# A helical minibinder against a bacterial morphogenetic protein

The target was a morphogenetic protein from Pseudomonadota, or possibly one domain of it. Its binding site brought together helices, strands and loops, mixing nonpolar side chains with arginines and exposed backbone groups.

Target sequence: MKERPILFNAAMVNAILAGNKTQTRRVVKRQPPSGHQWQGWVLDSTCSADVGSATWARGDGPLMQDVIRAHCPLGKVGDRLWLREAFGEVYDWCDHPEMPGCPTERWHLDWKYRADGEVNRQELDGAFTGWKPSIHMPRAASRITLEITAIRVERLKDISEQDARAEGCEASGWMPSYSNPDNAGCDESLSAADNFCDLWQSIYGPESWGTNPWVWVIEFKRITP

Starting design, a minibinder of 63 residues: SEEARNERIKKLIKAYGEYSKKAKELLKKNPENWTPEEKREYYKAKDNAFMAKEALVMVLYLF

Co-folded model of the target and the binder:
């Protein structure tokens, strides 16, 4: 069992804490070229390093050519992930014992998490040292640990409505009602998959969905400390 | 596309640099002498720099 960091933005952290998000998609770094087909997982091999790898190739079965293999960078089933999120530190100041009003050191009092909302900077009066990017979060500040329960390989656009909900997205809008014609905006509903598309594009840009890349789908459960 | 991703990365780096520069320029003046507007501008620039950096981190590590 290995433990690795994983980065989530504040909205994803809140979805995990709410119990709504149990999977995440990460782009396969080296995309197979056009014409390569998914071949499955390596189950048995004389090279033990290849076991458990994802495989793409040109052609089918015994005629496979130009084989590409990859392992998921986040690990395998049973491995753990410690969550890194945007955070900040709260310190207190202590006066010099011989020169009152001259602060001499700072005491770490607390961690703050961007996912929990704004901090009252006036109430904290300089004790809060500002938000820090998720990549800089130390292990000691991490409050969420996940266990990998499954890893899949899929095309991005093949996400199901159920999987989009497991990404933390929900359907929005209402079905039209015959008895309420004045709610014309309620005729426009978005599936959870539609909202996941919007989320994806908000992170990677407006053209990122159309490329339809291969993705690792990592399923996980939250581990209680 | 990879080209679209790279263009987004470039925009985020530029935004981070601009907001960071704004915050640094405001620090040239003693914060005790800031007007309420200058204080608001400083924290706005700091928060915008943070948001740009975090967005960049997400693009680099969520791909």
């Amino acid at each position: 069992m290995k433990e690795r960091p994983i980065l989530f933005n504040a909205a994803m952290v809140n979805a995990i804490l709410a119990g709504n998000k149990t999977q995440t998609r990460r782009v396969v770094k080296r995309q197979p070229p056009s014409g390569h087909q998914w071949q499955g997982w390596v189950l048995d091999s004389t090279c033990s390093a290849d076991v458990g790898s994802a495989t793409w190739a040109r052609g089918d079965g015994p005629l496979m050519q130009d084989v590409i293999r990859a392992h998921c960078p986040l690990g395998k089933v049973g491995d753990r992930l410690w969550l890194r999120e945007a955070f900040g530190e709260v310190y207190d100041w202590c006066d010099h014992p011989e020169m009152p009003g001259c602060p001499t050191e700072r005491w770490h009092l607390d961690w703050k998490y961007r996912a929990d909302g704004e901090v009252n900077r006036q109430e904290l009066d300089g004790a809060f040292t500002g938000w820090k990017p998720s990549i800089h979060m130390p292990r000691a500040a991490s409050r969420i640990t996940l266990e990998i329960t499954a890893i899949r390989v899929e095309r991005l656009k093949d996400i199901s409505e159920q999987d989009a909900r497991a990404e933390g997205c929900e359907a929005s809008g209402w079905m039209p009602s015959y008895s309420n014609p004045d709610n014309a905006g309620c005729d426009e509903s978005l599936s959870a998959a539609d909202n996941f598309c919007d989320l994806w594009q908000s992170i990677y840009g407006p053209e990122s969905w159309g490329t339809n890349p291969w993705v690792w789908v990592i399923e996980f459960k939250r581990i209680t400390p | 596309s990879e080209e679209a991703r790279n263009e987004r990365i470039k925009k985020l780096i530029k935004a981070y640099g601009e907001y960071s520069k704004k915050a640094k320029e405001l620090l040239k003046k003693n914060p005790e002498n800031w007007t309420p507007e200058e204080k608001r501008e400083y924290y706005k620039a700091k928060d915008n720099a943070f948001m740009a950096k975090e967005a960049l981190v997400m693009v680099l590590y969520l791909f």

All structures and binding outcomes described here were predicted by computer, and none was measured.

The binder's second helix made most of the initial contacts. Its Y43 and D47 met target R121, its F50 lay among target A86, R114, W131 and K132, and its K53, E54 and V57 followed target P133 to I135. Binder M58, Y61, L62 and F63 continued the interface toward target L7 and Y204.

## The first helix and the C-terminal end

The F50W/Y61E/L62W mutant, set against the starting design, was a weaker binder in prediction. Binder F50 had rested against target W131, Y61 against target L7 and I135, and L62 against target I203 and Y204. Larger rings may have crowded these surfaces, and glutamate generally suits nonpolar neighbors poorly, but the mutant could not be placed reliably enough to tell.

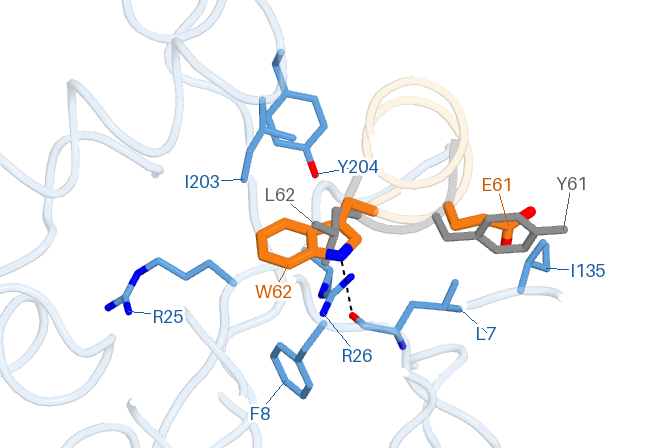
L62W and Y61E near target L7, R26, I135 and Y204, with old side chains gray, new ones orange and target residues blue. Each close-up shows one of several predicted models, with close polar atoms joined by dashes; the text follows the consensus of the predictions, so the two can differ.

The predicted outcome of R8Y was a gain in binding, making it the running best. Tyrosine kept the arginine's hydrogen bond to the backbone of target S202 and added packing against target G205 and P206, where a flat ring plausibly fitted better than a flexible, charged chain. Binder A4 and V59 also reached target E207 and Y204, respectively, and binder D47 switched its salt bridge from target R121 to R114.

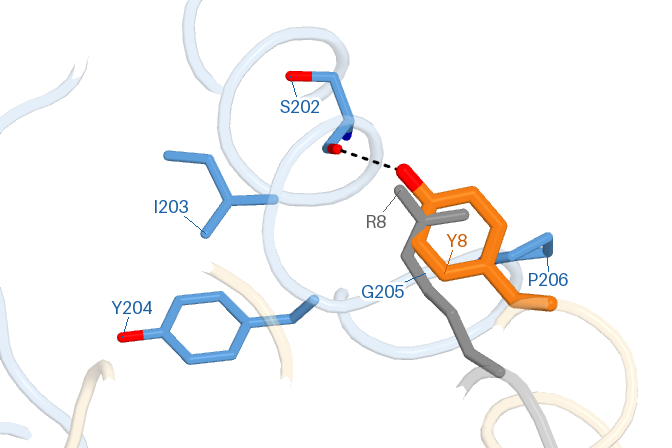
R8Y beside target S202, G205 and P206.

The M51I/V59R/L62V change seemed to hurt modelled binding. Binder I51 found no lasting partner, while R59 added a hydrogen bond to the backbone of target Y204. The shorter V62 kept target L7 but lost R26, I203 and Y204, and binder Y8 lost its hydrogen bond. These losses apparently outweighed the additions.

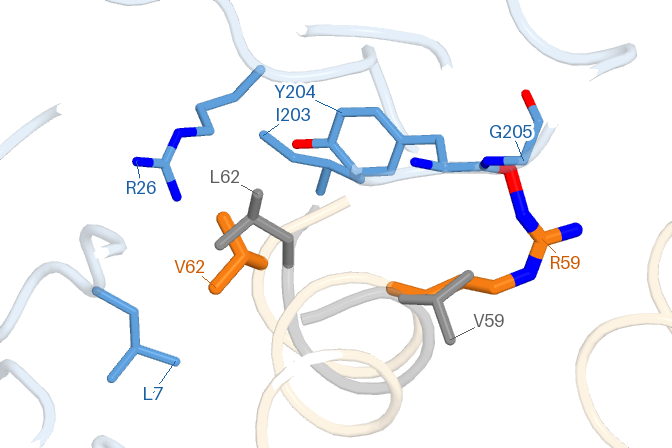
L62V and V59R near target L7, R26, I203 and Y204.

Y43L/Y61E/F63L was predicted to bind far more weakly than the running best. It removed three binder rings: Y43 from target R121, Y61 from target I135, and F63 from a loose position near target V27 and Y204. With no dependable bound structure, their contributions could not be separated.

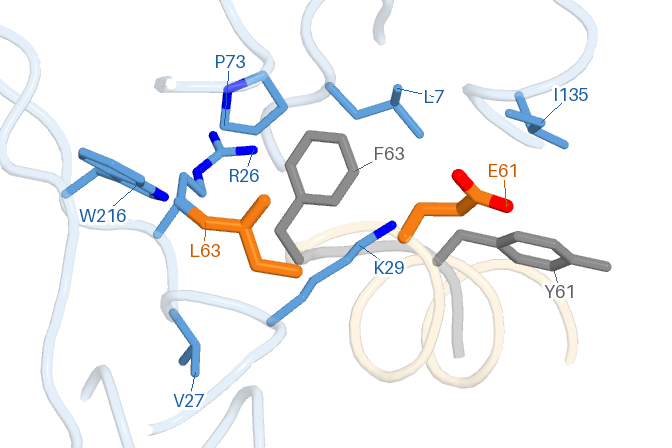
F63L and Y61E near target L7, R26, V27 and I135.

## The middle of the second helix and binder position 8

The computed outcome of F50Y/V57P/F63I was a large loss of binding. No trustworthy placement emerged. Proline may have distorted the helix where binder V57 had met target I135, although the new hydroxyl at position 50 or the missing terminal ring could also have contributed.

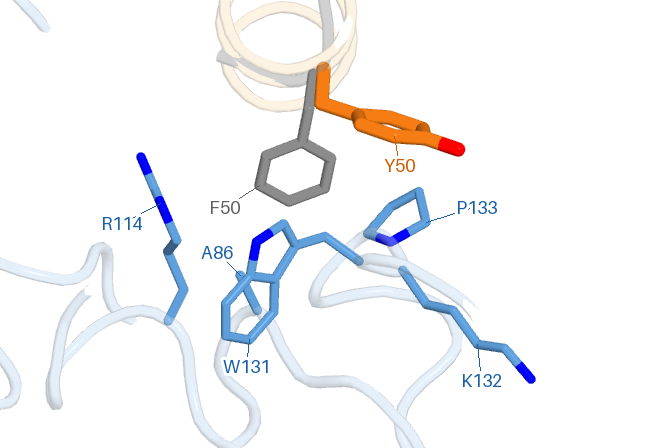
F50Y, laid onto the earlier design's pose, among target A86, R114, W131 and K132.

Y8L appeared to hurt predicted binding. Leucine only grazed target I203 to G205, losing the hydrogen bond to S202 and the packing on G205 and P206. The contacts gained elsewhere with tyrosine disappeared too, suggesting that hydrophobicity alone was insufficient here.

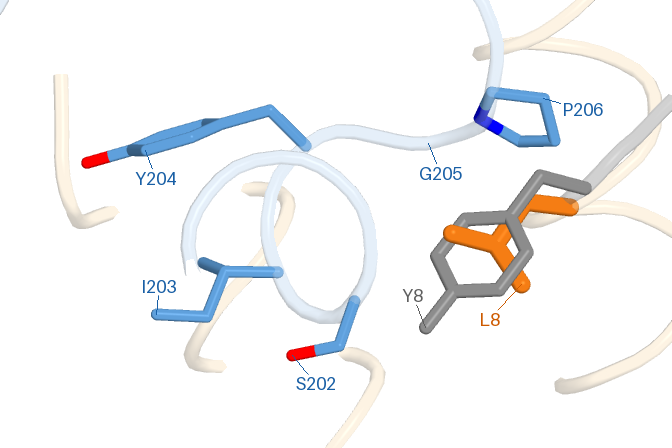
Y8L beside target S202 to P206.

Against the running best, Y8F/K39S/F50Y was a far weaker binder in prediction, and its position on the target was uncertain. Binder K39 had held no steady contact. The other edits removed a hydroxyl near target S202 and added one near target W131, and either could have been costly.

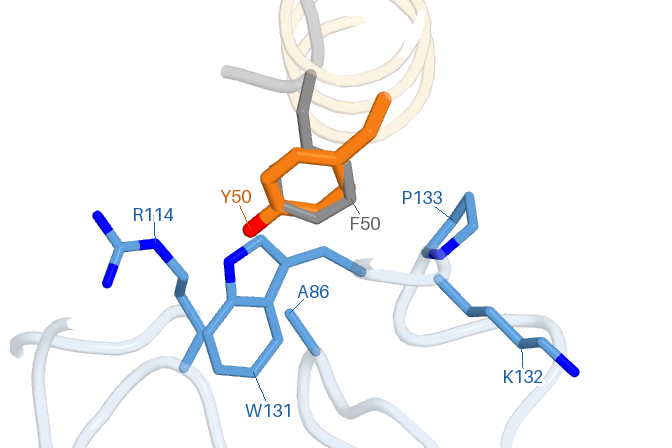
F50Y among target A86, R114, W131 and P133.

F50Y/M58I/L62S also brought a large predicted loss, with no reliable complex. Binder M58 had touched target F8 and N9, and L62 had covered a largely nonpolar patch. Every mutant containing F50Y fared badly, perhaps because a buried hydroxyl lacked a partner, but that edit was never tested alone.

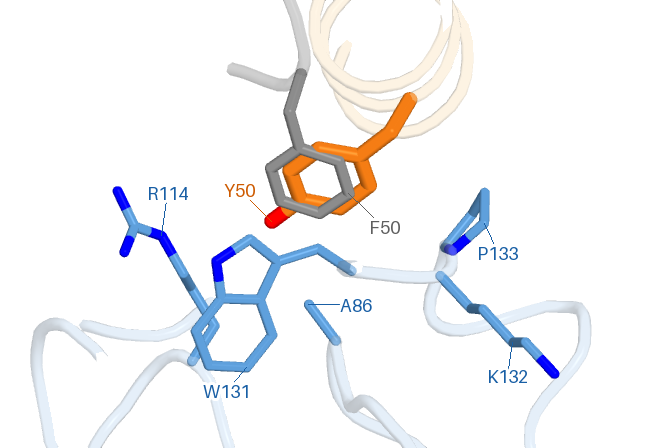
F50Y beside target R114, W131 and K132.

The Y8Q/Y43E/F63L change seemed to weaken computed binding. Binder Q8 lost the hydrogen bond and packing that tyrosine had made, and E43 scarcely reached target R121 despite their opposite charges. Binder L63 settled against target V27 and Y204, evidently without compensating.

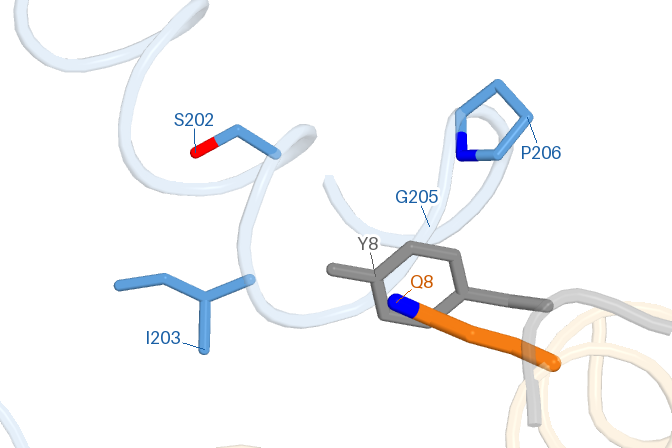
Y8Q near target S202, I203, G205 and P206.

The F50A mutant was predicted to be a weaker binder than the running best. Alanine only brushed target W131, whereas the ring had packed against A86, R114, W131 and K132. Binder L62 also lost target L7 and I203. This single edit suggested that filling the space beside target W131 helped seat the helix.

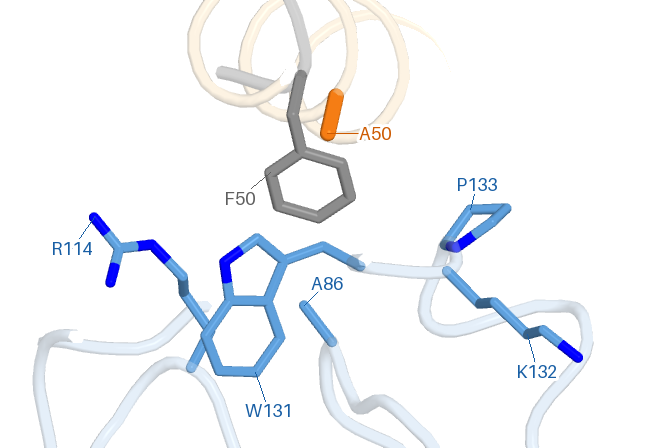
F50A among target A86, R114, W131 and K132.

## Binder position 43 and the tail

The predicted outcome of Y42F/Y43W/L62G was a large gain in binding, and this mutant, still carrying R8Y, became the running best. The binder shifted on the target. Its F42 stayed out of contact, while W43 lay against target T129 and G130 instead of R121. Binder K46 hydrogen-bonded to the backbone of target T129, D47 returned to target R121, and the backbone of binder Y61 bonded to target R26. Binder Y8 lost its hold on target S202 and G205.

In the tail, G62 gave up most of leucine's packing, but neighboring F63 entered a hydrophobic pocket formed by target M12, F196, L199, W200, I203 and Y204, and made a backbone-to-backbone hydrogen bond with target N9. Glycine's small size and flexibility plausibly allowed this burial, although none of the three edits was isolated.

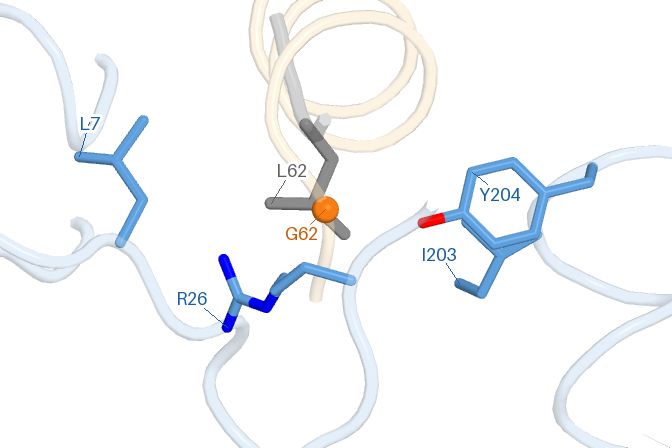
L62G beside target L7, R26, I203 and Y204.

F63Q seemed to hurt predicted binding severely. Glutamine lost the pocket contacts and only skimmed target R26, V27 and Y204, while binder Y61 lost its bond to target R26. As the only edit, it marked F63 as a major anchor, presumably because a polar amide could not replace a buried ring.

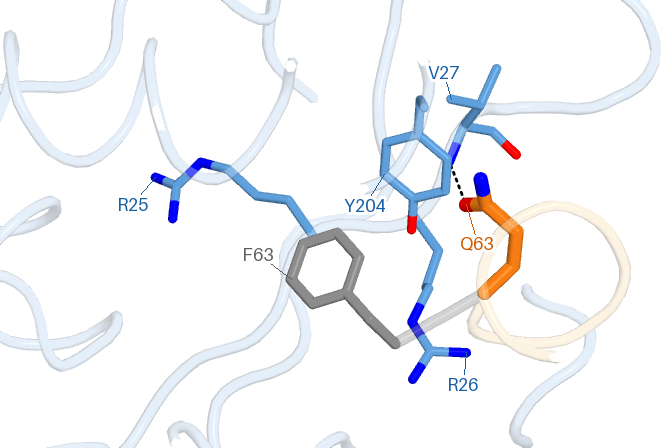
F63Q near target R26, V27 and Y204, with the old binder laid onto the new pose.

W43Y/M58F/G62L, set against the running best, was a far weaker binder in prediction. Binder F58 added contacts with target L7 and I203, but the binder shifted, its Y43 returning to target R121 and its L62 to target R26 and Y204. The polar links made by binder K46, D47 and Y61 were lost, which probably cost more than the new packing supplied.

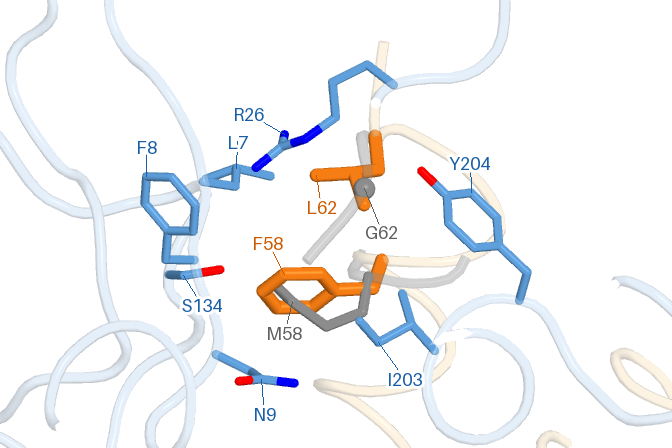
M58F and G62L near target L7, F8, N9, R26 and Y204.

## Along the two helices

The outcome of L26F was no real change in predicted binding, and the edit was not kept. Neither side chain at this position in the binder's first helix made lasting contact with the target.

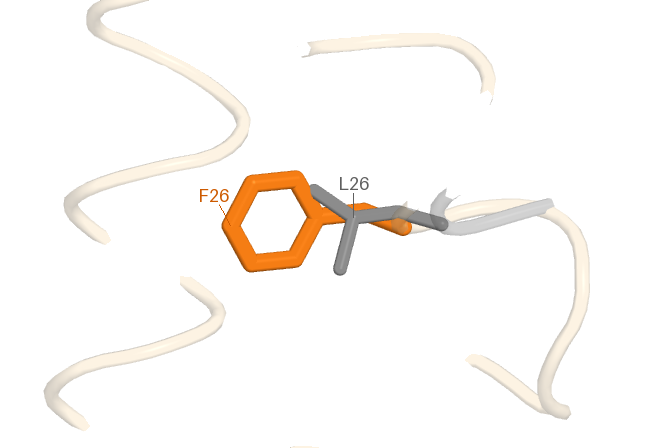
L26F, with no target residue close enough to be drawn.

The K53A/V57G/M58Y change appeared to hurt modelled binding greatly. Binder A53 still met target P133, but G57 hardly reached target I135, and Y58 kept target N9 while losing target F8. Binder Y61 also lost its bond to target R26. Thinner packing and glycine's tendency to loosen helices were plausible causes.

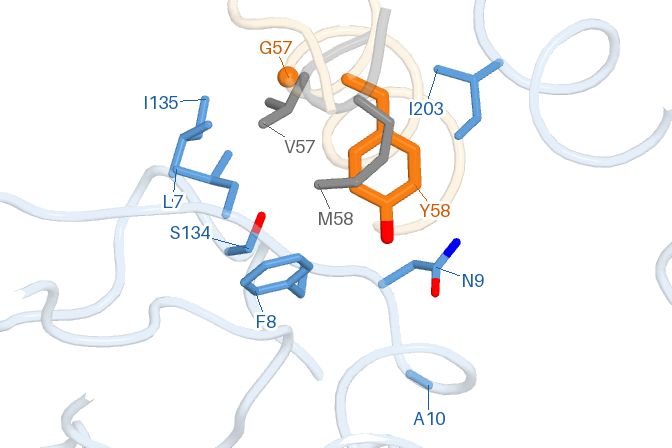
M58Y and V57G near target L7, F8, N9 and I135.

N6L/W43Y/G62L was predicted to bind far more weakly than the running best. Binder position 6 had no steady contact before or after. The binder shifted, and its Y8 regained target S202, but its K46, D47 and Y61 again lost their polar links. With binder M58 unchanged this time, the result pointed to W43, G62 or both as supports of the favored arrangement.

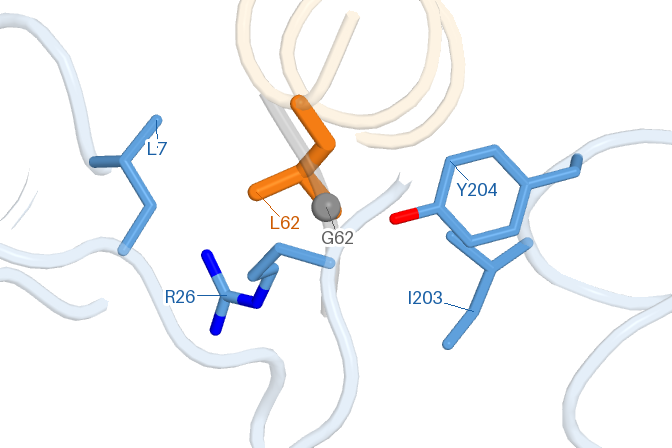
G62L near target L7, R26, I203 and Y204.

## The whole interface

The best design overall carried R8Y/Y42F/Y43W/L62G and was predicted to bind far better than the starting design.

Final sequence: SEEARNEYIKKLIKAYGEYSKKAKELLKKNPENWTPEEKREFWKAKDNAFMAKEALVMVLYGF

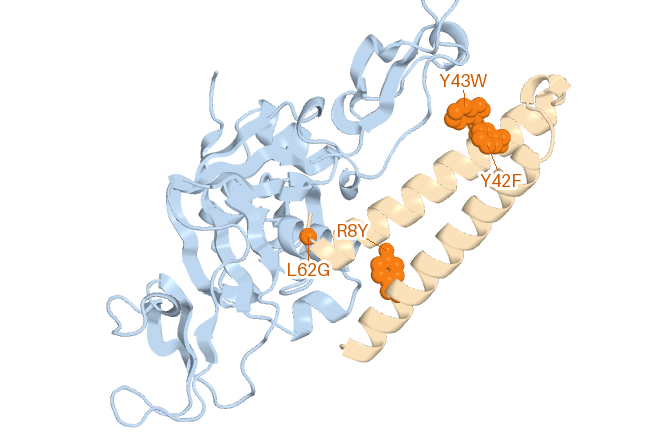
The final complex, with the target pale blue, the binder pale orange and side chains that differ from the start as orange spheres.

The predictions favored a binder with phenylalanine at 63, buried in the pocket around target W200, and phenylalanine at 50 against target W131. Single edits supported both. They also favored glycine at 62 together with tryptophan at 43, the latter lying on target T129 and G130. Tyrosine at 8 helped in the earlier arrangement, but its value after the shift was untested.

Between the anchors, the favored binder kept nonpolar side chains at V57, M58 and Y61 against target L7, F8 and I135. Its K46 and E54 hydrogen-bonded to target T129 and S134, and its K39 and D47 formed salt bridges with target D125 and R121, although none of these was tested alone.

The predictions argued most directly against a polar side chain at binder position 63 or a small one at 50. Less certainly, since the edits came in combinations, they disfavored larger rings at 50, proline or glycine at 57, glutamate at 61, and the joint return of tyrosine to 43 and leucine to 62.